Side-chain swaps in a minibinder against a CDI immunity protein

The target is a CDI immunity protein domain-containing protein from Bacillaceae.

Target sequence: MLQIDSKEEIKEFMETFFGNMGVNKFIRVLNEFKNRTGFGMENIHILFYNDFEEWDEFRCKENEVSLIMEYPAVAEDTIGYTDFLQLYIFLVAKSKNYILKQPELLEEINELLKEVKNAFGLE

Starting binder sequence: EEEVIEPRVEIVEQTDDYVLLRFSVYRERRLEDGTVEERAASRPLLYETPESARRFLARARRRYAGRGVRSTDFDEVEEALAR

A model of the two together, with the target as the first chain:
Amino acid sequence: MLQIDSKEEIKEFMETFFGNMGVNKFIRVLNEFKNRTGFGMENIHILFYNDFEEWDEFRCKENEVSLIMEYPAVAEDTIGYTDFLQLYIFLVAKSKNYILKQPELLEEINELLKEVKNAFGLE
Amino acid sequence: EEEVIEPRVEIVEQTDDYVLLRFSVYRERRLEDGTVEERAASRPLLYETPESARRFLARARRRYAGRGVRSTDFDEVEEALAR
């Protein structure tokens, strides 16, 4: 099991998880994250505290998420963690790309981001 | 005094382009005062192919091996993915 810790490694994880994601899948992800529910894409997962069992060695703290890449997406299973603020900052940045391409989605995406921010306790 | 753990899986949506699963874990625990605490967690999992979805199911079986796993839903989903 490899563990990632650096800002560069976490950014690379996020780019892999979201990199080719269409806006409809992004909206699905926001709808799950607003409930603190994880999402998996192939062998790449973002999971919340309640997505794990108590005995799970990969379990994050209540105020963070686990970033998981599993073989064969990587040669060795990989685990990382990031807090809600950093995840939220990434979600906001990614959403701007979708809104730029499809301005009609601004109200829907911004409402979901508000719900996620509230669920993350970032007010 | 046993902890009951029941992972479940279902196919929410399957198209030529992807398989969307929902993976859920139900847990019952008997507390000291005799009451039963129940907890459930559920999340979507998206796979581009039935083969990668089946790989997840194999990994999930291994993860819950020896913990009272009920595999009925897993067998049915694996069969459906094999077509």

All structures and binding changes here are computed predictions, untested by measurement.

Step 1. Y47N+R63H alters two binder residues: Y47 in strand 3 rests on target E42, while R63 in helix 1 lies against target W55 and forms a salt bridge with target D56. The predicted binding verdict is much worse, so the starting design remains the parent, the best design so far. The variant cannot be placed reliably on the target. Both shorter side chains may give up useful contacts, but their effects cannot be separated.

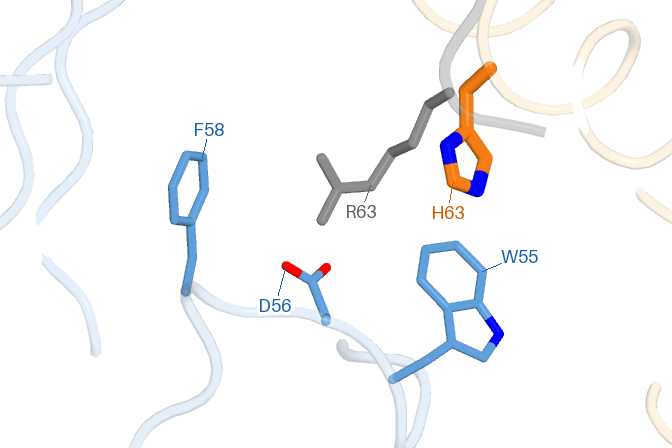
R63H near target W55, D56 and F58, with the variant overlaid on the parent's pose, the old side chain gray, the new one orange and target residues blue. Only one of the repeated predictions is pictured each time, with dashes for its possible hydrogen bonds; the text goes by what most predictions agree on, which may be fewer bonds.

Step 2. Y26R replaces a strand 2 tyrosine that has no consistent target contact. Built into the parent, the swap is predicted to loosen binding and is dropped. No dependable bound arrangement emerges, so contacts cannot explain the loss. Perhaps the tyrosine supports the binder's own fold.

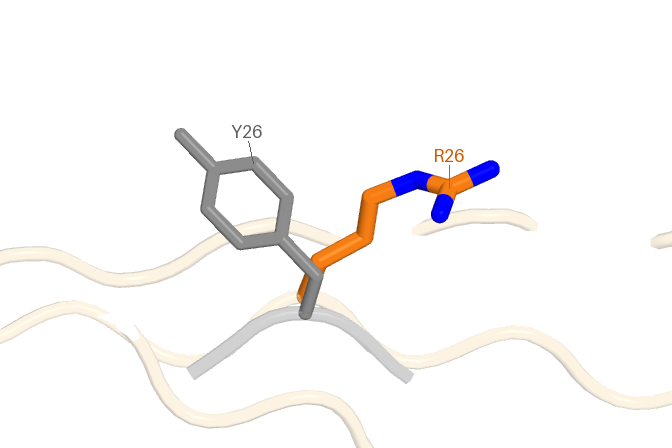
Y26R, with no target residue close enough to draw.

Step 3. A41N changes a strand 3 alanine that only grazes target N50 and D51. The computed result is tighter binding, and this variant becomes the parent. The asparagine hydrogen-bonds to the backbone of both target residues and packs against N50, although binder L46 loses contact with target F39. The gain probably comes from an amide making bonds that a methyl group cannot.

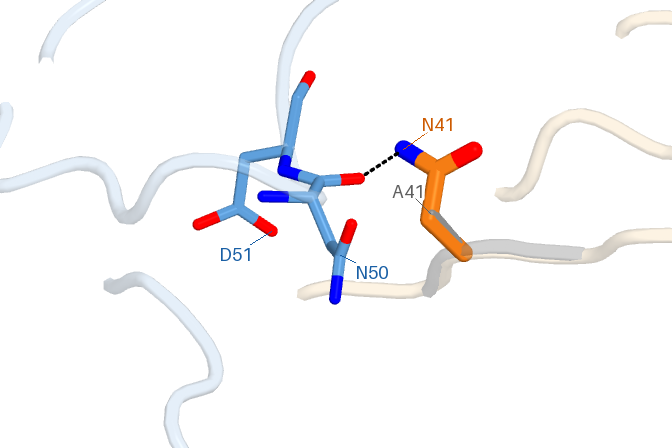
A41N beside target N50 and D51.

Step 4. R43P removes a strand 3 arginine that lies against target G38 and L47. The variant is expected to bind far less strongly than the parent and is set aside. Proline merely brushes target T37 and D51. Binder V25 gains contact with target E53, but binder R29, N41 and E48 lose interactions with target E54, N50 and E42, respectively. Proline restricts the backbone and lacks an amide hydrogen, so it likely distorts the strand that pairs with the target.

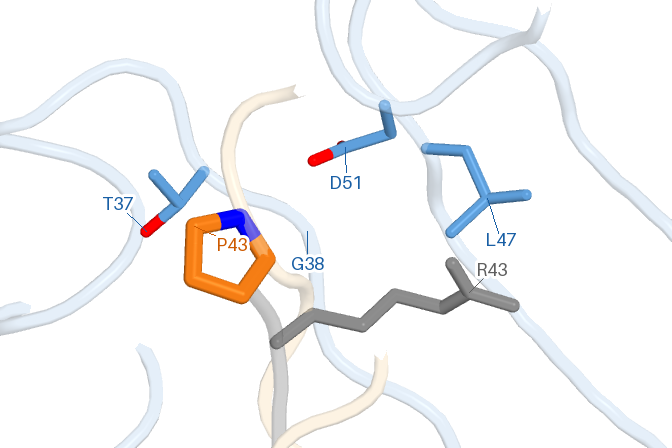
R43P among target T37, G38, L47 and D51.

Step 5. P44A+R59K changes strand 3 and helix 1. Binder P44 touches target E32 and F39 and shares a backbone hydrogen bond with target G40, while binder R59 forms salt bridges with target E70 and D77. The verdict on predicted binding is an improvement, and both swaps carry forward. A44 keeps proline's contacts and adds a backbone bond to target G38, while K59 keeps only the E70 bridge. Nearby packing shifts, bringing binder L20 onto target R28 and binder L46 back onto target F39. Alanine's amide hydrogen plausibly extends the strand pairing, though neither swap is tested alone.

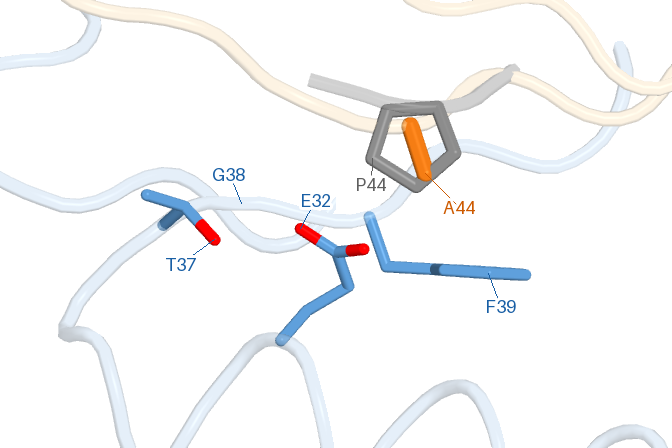
P44A with target E32, T37, G38 and F39.

Step 6. R29P replaces a strand 2 arginine that pairs with target E54. Introduced into the parent, it roughly preserves predicted binding and is not retained. Proline makes no lasting target contact, and binder R39 no longer sits near the similarly charged target R59. Either the salt bridge contributes little, or reduced repulsion may offset its loss.

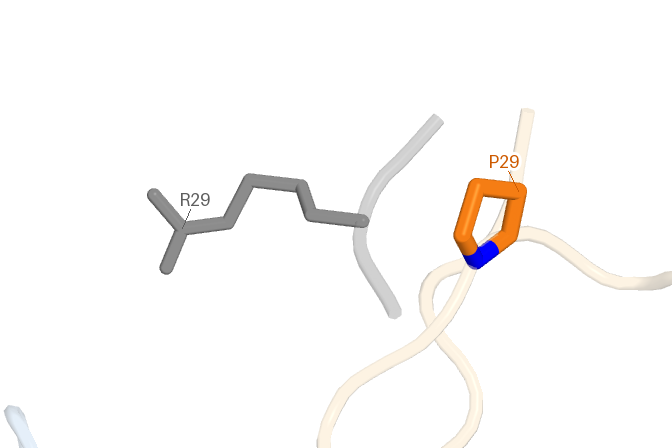
R29P, with the parent overlaid on the new pose and no target residue near enough to draw.

Step 7. R43I exchanges the arginine that now rests on target G38 and D51. Computed binding is essentially unaltered, and the parent stays. Isoleucine keeps both contacts and adds target L47, while binder L45 meets target G40. This suggests that position 43 can do its packing without a positive charge.

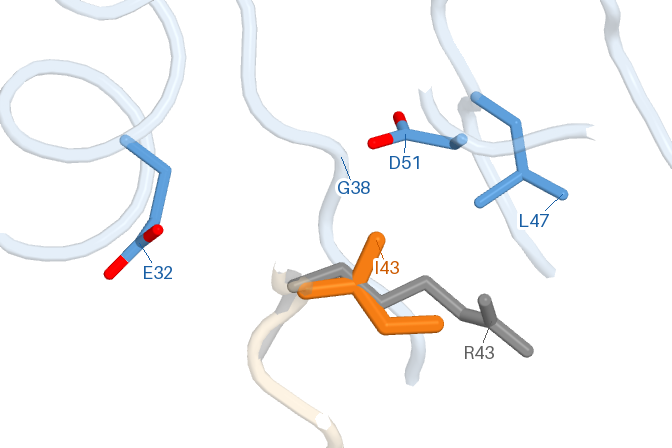
R43I with target E32, G38, L47 and D51.

Step 8. L20N puts a polar amide in place of a strand 2 leucine that leans on target R28. In the prediction, the variant binds about as strongly as the parent, which is kept. Asparagine hardly reaches R28, but binder Y18 gains a hydrogen bond to that residue, possibly compensating for the lost packing.

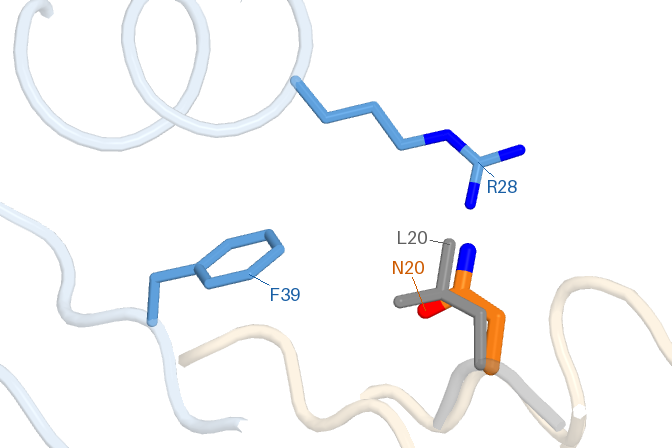
L20N near target R28 and F39.

Step 9. A44I enlarges the strand 3 alanine that touches target E32 and F39 and bonds to the target backbone at G38 and G40. The predicted verdict is worse binding, so alanine stays. Isoleucine keeps these contacts, and binder L46 gains one with target M41. However, binder R22 loses its salt bridge to target E32, and binder E48 stops packing against target E42. The branched side chain may crowd the space that the R22 bridge needs.

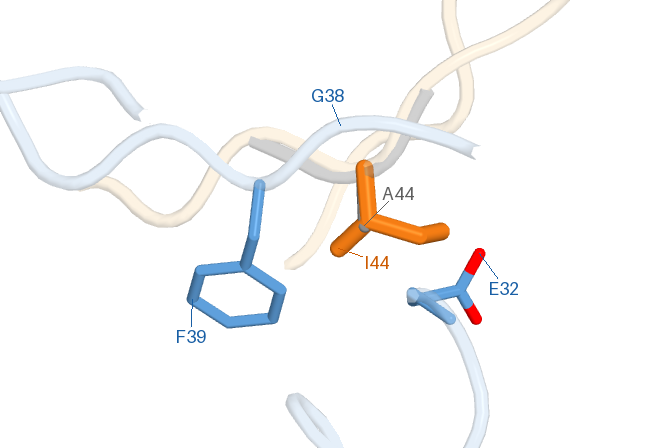
A44I beside target E32, G38 and F39.

Step 10. R22Q neutralizes the strand 2 arginine that pairs with target E32. Placed in the parent, the swap loosens modelled binding and is discarded. Glutamine makes only glancing contact with E32, while binder R43 regains target L47. As in the previous step, weaker predicted binding accompanies the loss of this salt bridge, suggesting that the charge pair matters.

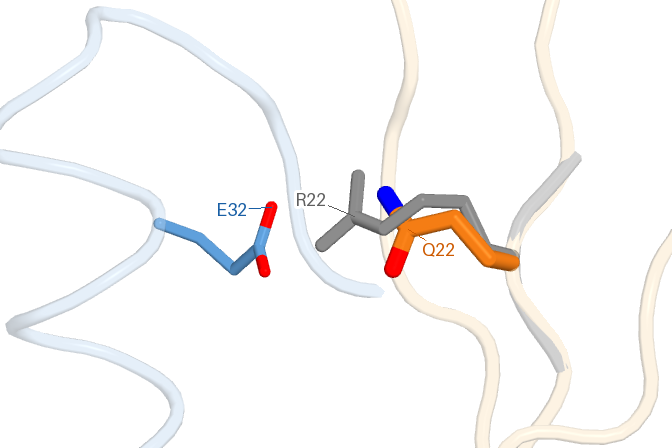
R22Q near target E32.

Step 11. L20V shortens the strand 2 leucine lying against target R28. The computation gives about the same binding, so leucine is kept. Valine still reaches R28, as does binder E13, and binder E48 trades packing against target E42 for a salt bridge with target K25. With leucine, asparagine and valine faring alike, position 20 appears tolerant.

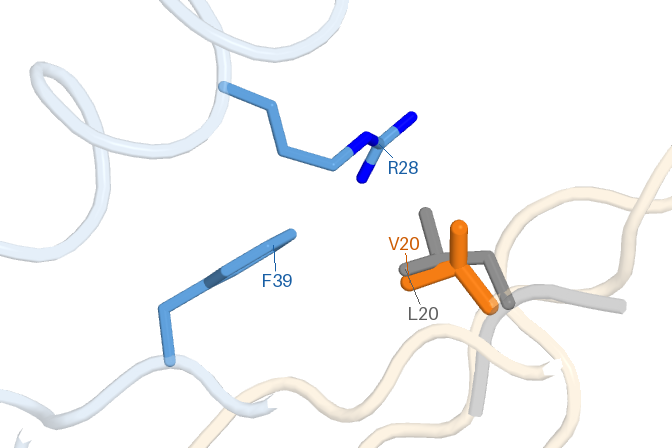
L20V with target R28 and F39.

Step 12. R43Q+R63E replaces two binder arginines: R43 touches target G38 and D51, and R63 pairs with target D56. The variant is predicted to bind much less strongly than the parent and is dropped. Its position on the target is too uncertain to assign contacts. Glutamate could be repelled by D56, and both variants that alter R63 fare badly, but each carries a second swap that may contribute.

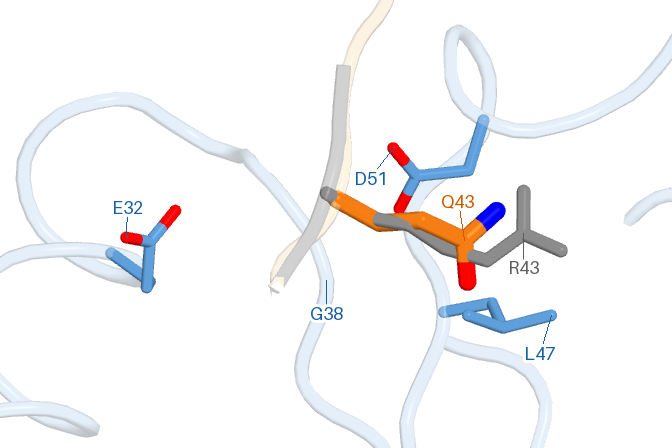
R43Q with target E32, G38, L47 and D51.

Step 13. I5Y changes a strand 1 isoleucine with no persistent target contact. Predicted binding improves, and the variant becomes the parent. Tyrosine packs against target E53 and hydrogen-bonds to target W55. Binder Y18 also meets target K25, while binder N41 loses its packing against target N50 but keeps the hydrogen bond. The longer, hydroxyl-tipped side chain probably helps by reaching a target loop that isoleucine does not engage.

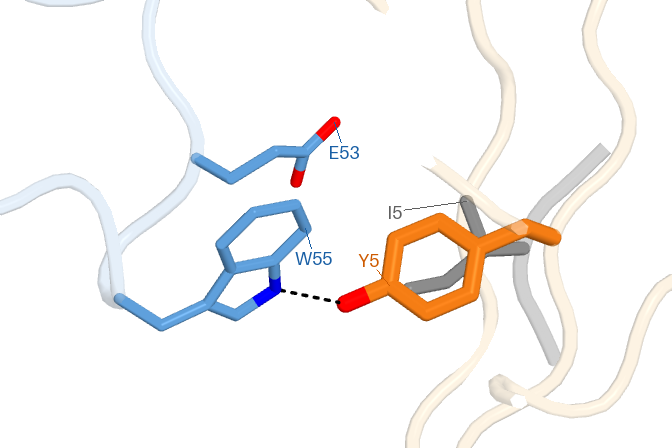
I5Y beside target E53 and W55.

Step 14. L45K replaces a strand 3 leucine that skims target G40 and H45. Added to the parent, the swap leaves expected binding about level and is not adopted. Lysine hydrogen-bonds to H45, and binder R43 gains a salt bridge and a hydrogen bond with target D51. The cost of stripping water from charged groups may cancel the benefit of these bonds.

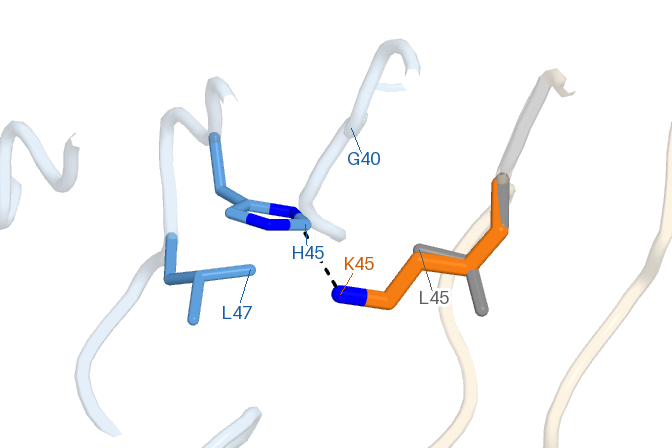
L45K with target G40, H45 and L47.

Step 15. N41V+A44P alters two strand 3 residues. Binder N41 bonds to the backbone of target N50, while binder A44 pairs with target G38 and G40 and touches target E32 and F39. Computed binding is far weaker, and the parent stands. Valine scarcely contacts N50. Proline rests on target G38 and L47 with neither backbone bond, and binder Y18 and L20 lose packing against target K25 and F39, respectively. Lost hydrogen bonding is a likely cause, though each swap's share is unknown.

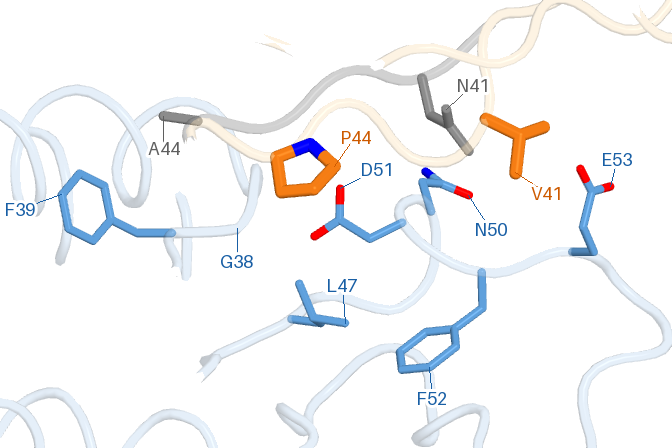
N41V+A44P with target residues including G38, F39, L47, N50 and D51.

Step 16. R43Y puts an aromatic ring in place of the arginine against target G38 and D51. The modelled variant binds about as strongly as the parent, so arginine remains. Tyrosine keeps both contacts and adds target L47, while binder R27 gains a salt bridge with target E53. Like isoleucine, it seems to supply enough packing while suiting a strand.

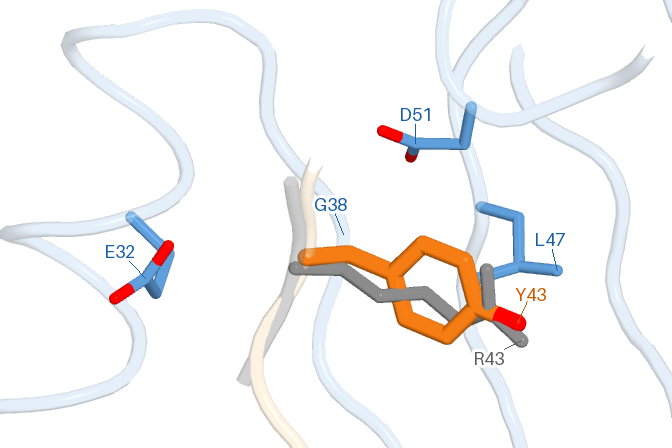
R43Y among target E32, G38, L47 and D51.

The best design overall comes from step 13 and carries I5Y+A41N+P44A+R59K. It is predicted to bind far better than the start, with a confidently modelled interface.

Final binder sequence: EEEVYEPRVEIVEQTDDYVLLRFSVYRERRLEDGTVEERANSRALLYETPESARRFLAKARRRYAGRGVRSTDFDEVEEALAR

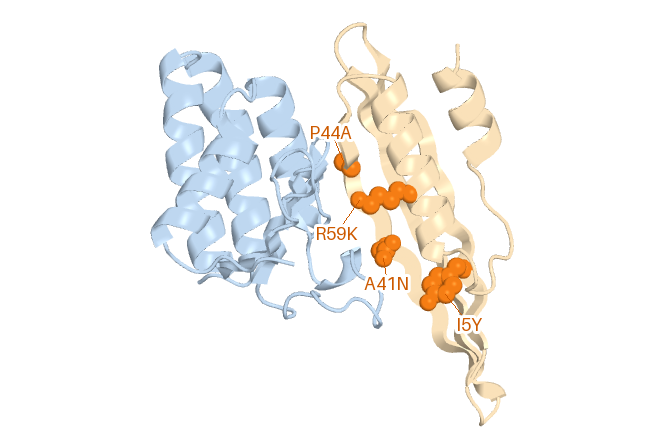
The final complex, with the target pale blue, the binder pale orange and side chains that differ from the start as orange spheres.

The predictions favor a binder whose strand 3 pairs with the target backbone at G38, G40 and E42, through binder A44 and L46. Along that strand, they prefer a small residue with a free backbone amide at 44 and a hydrogen-bonding asparagine at 41. Position 43 accepts arginine, isoleucine or tyrosine.

Around this core, they favor a positive charge at binder position 22 facing target E32, and tyrosine at binder position 5 reaching target E53 and W55. Binder Y26 seems worth keeping, as do Y47 and R63, although evidence for those two comes only from double swaps. Binder positions 20, 29 and 45 tolerate the swaps tried. The predictions argue against proline at 43 and probably at 44, isoleucine's bulk at 44, and loss of the charge at 22.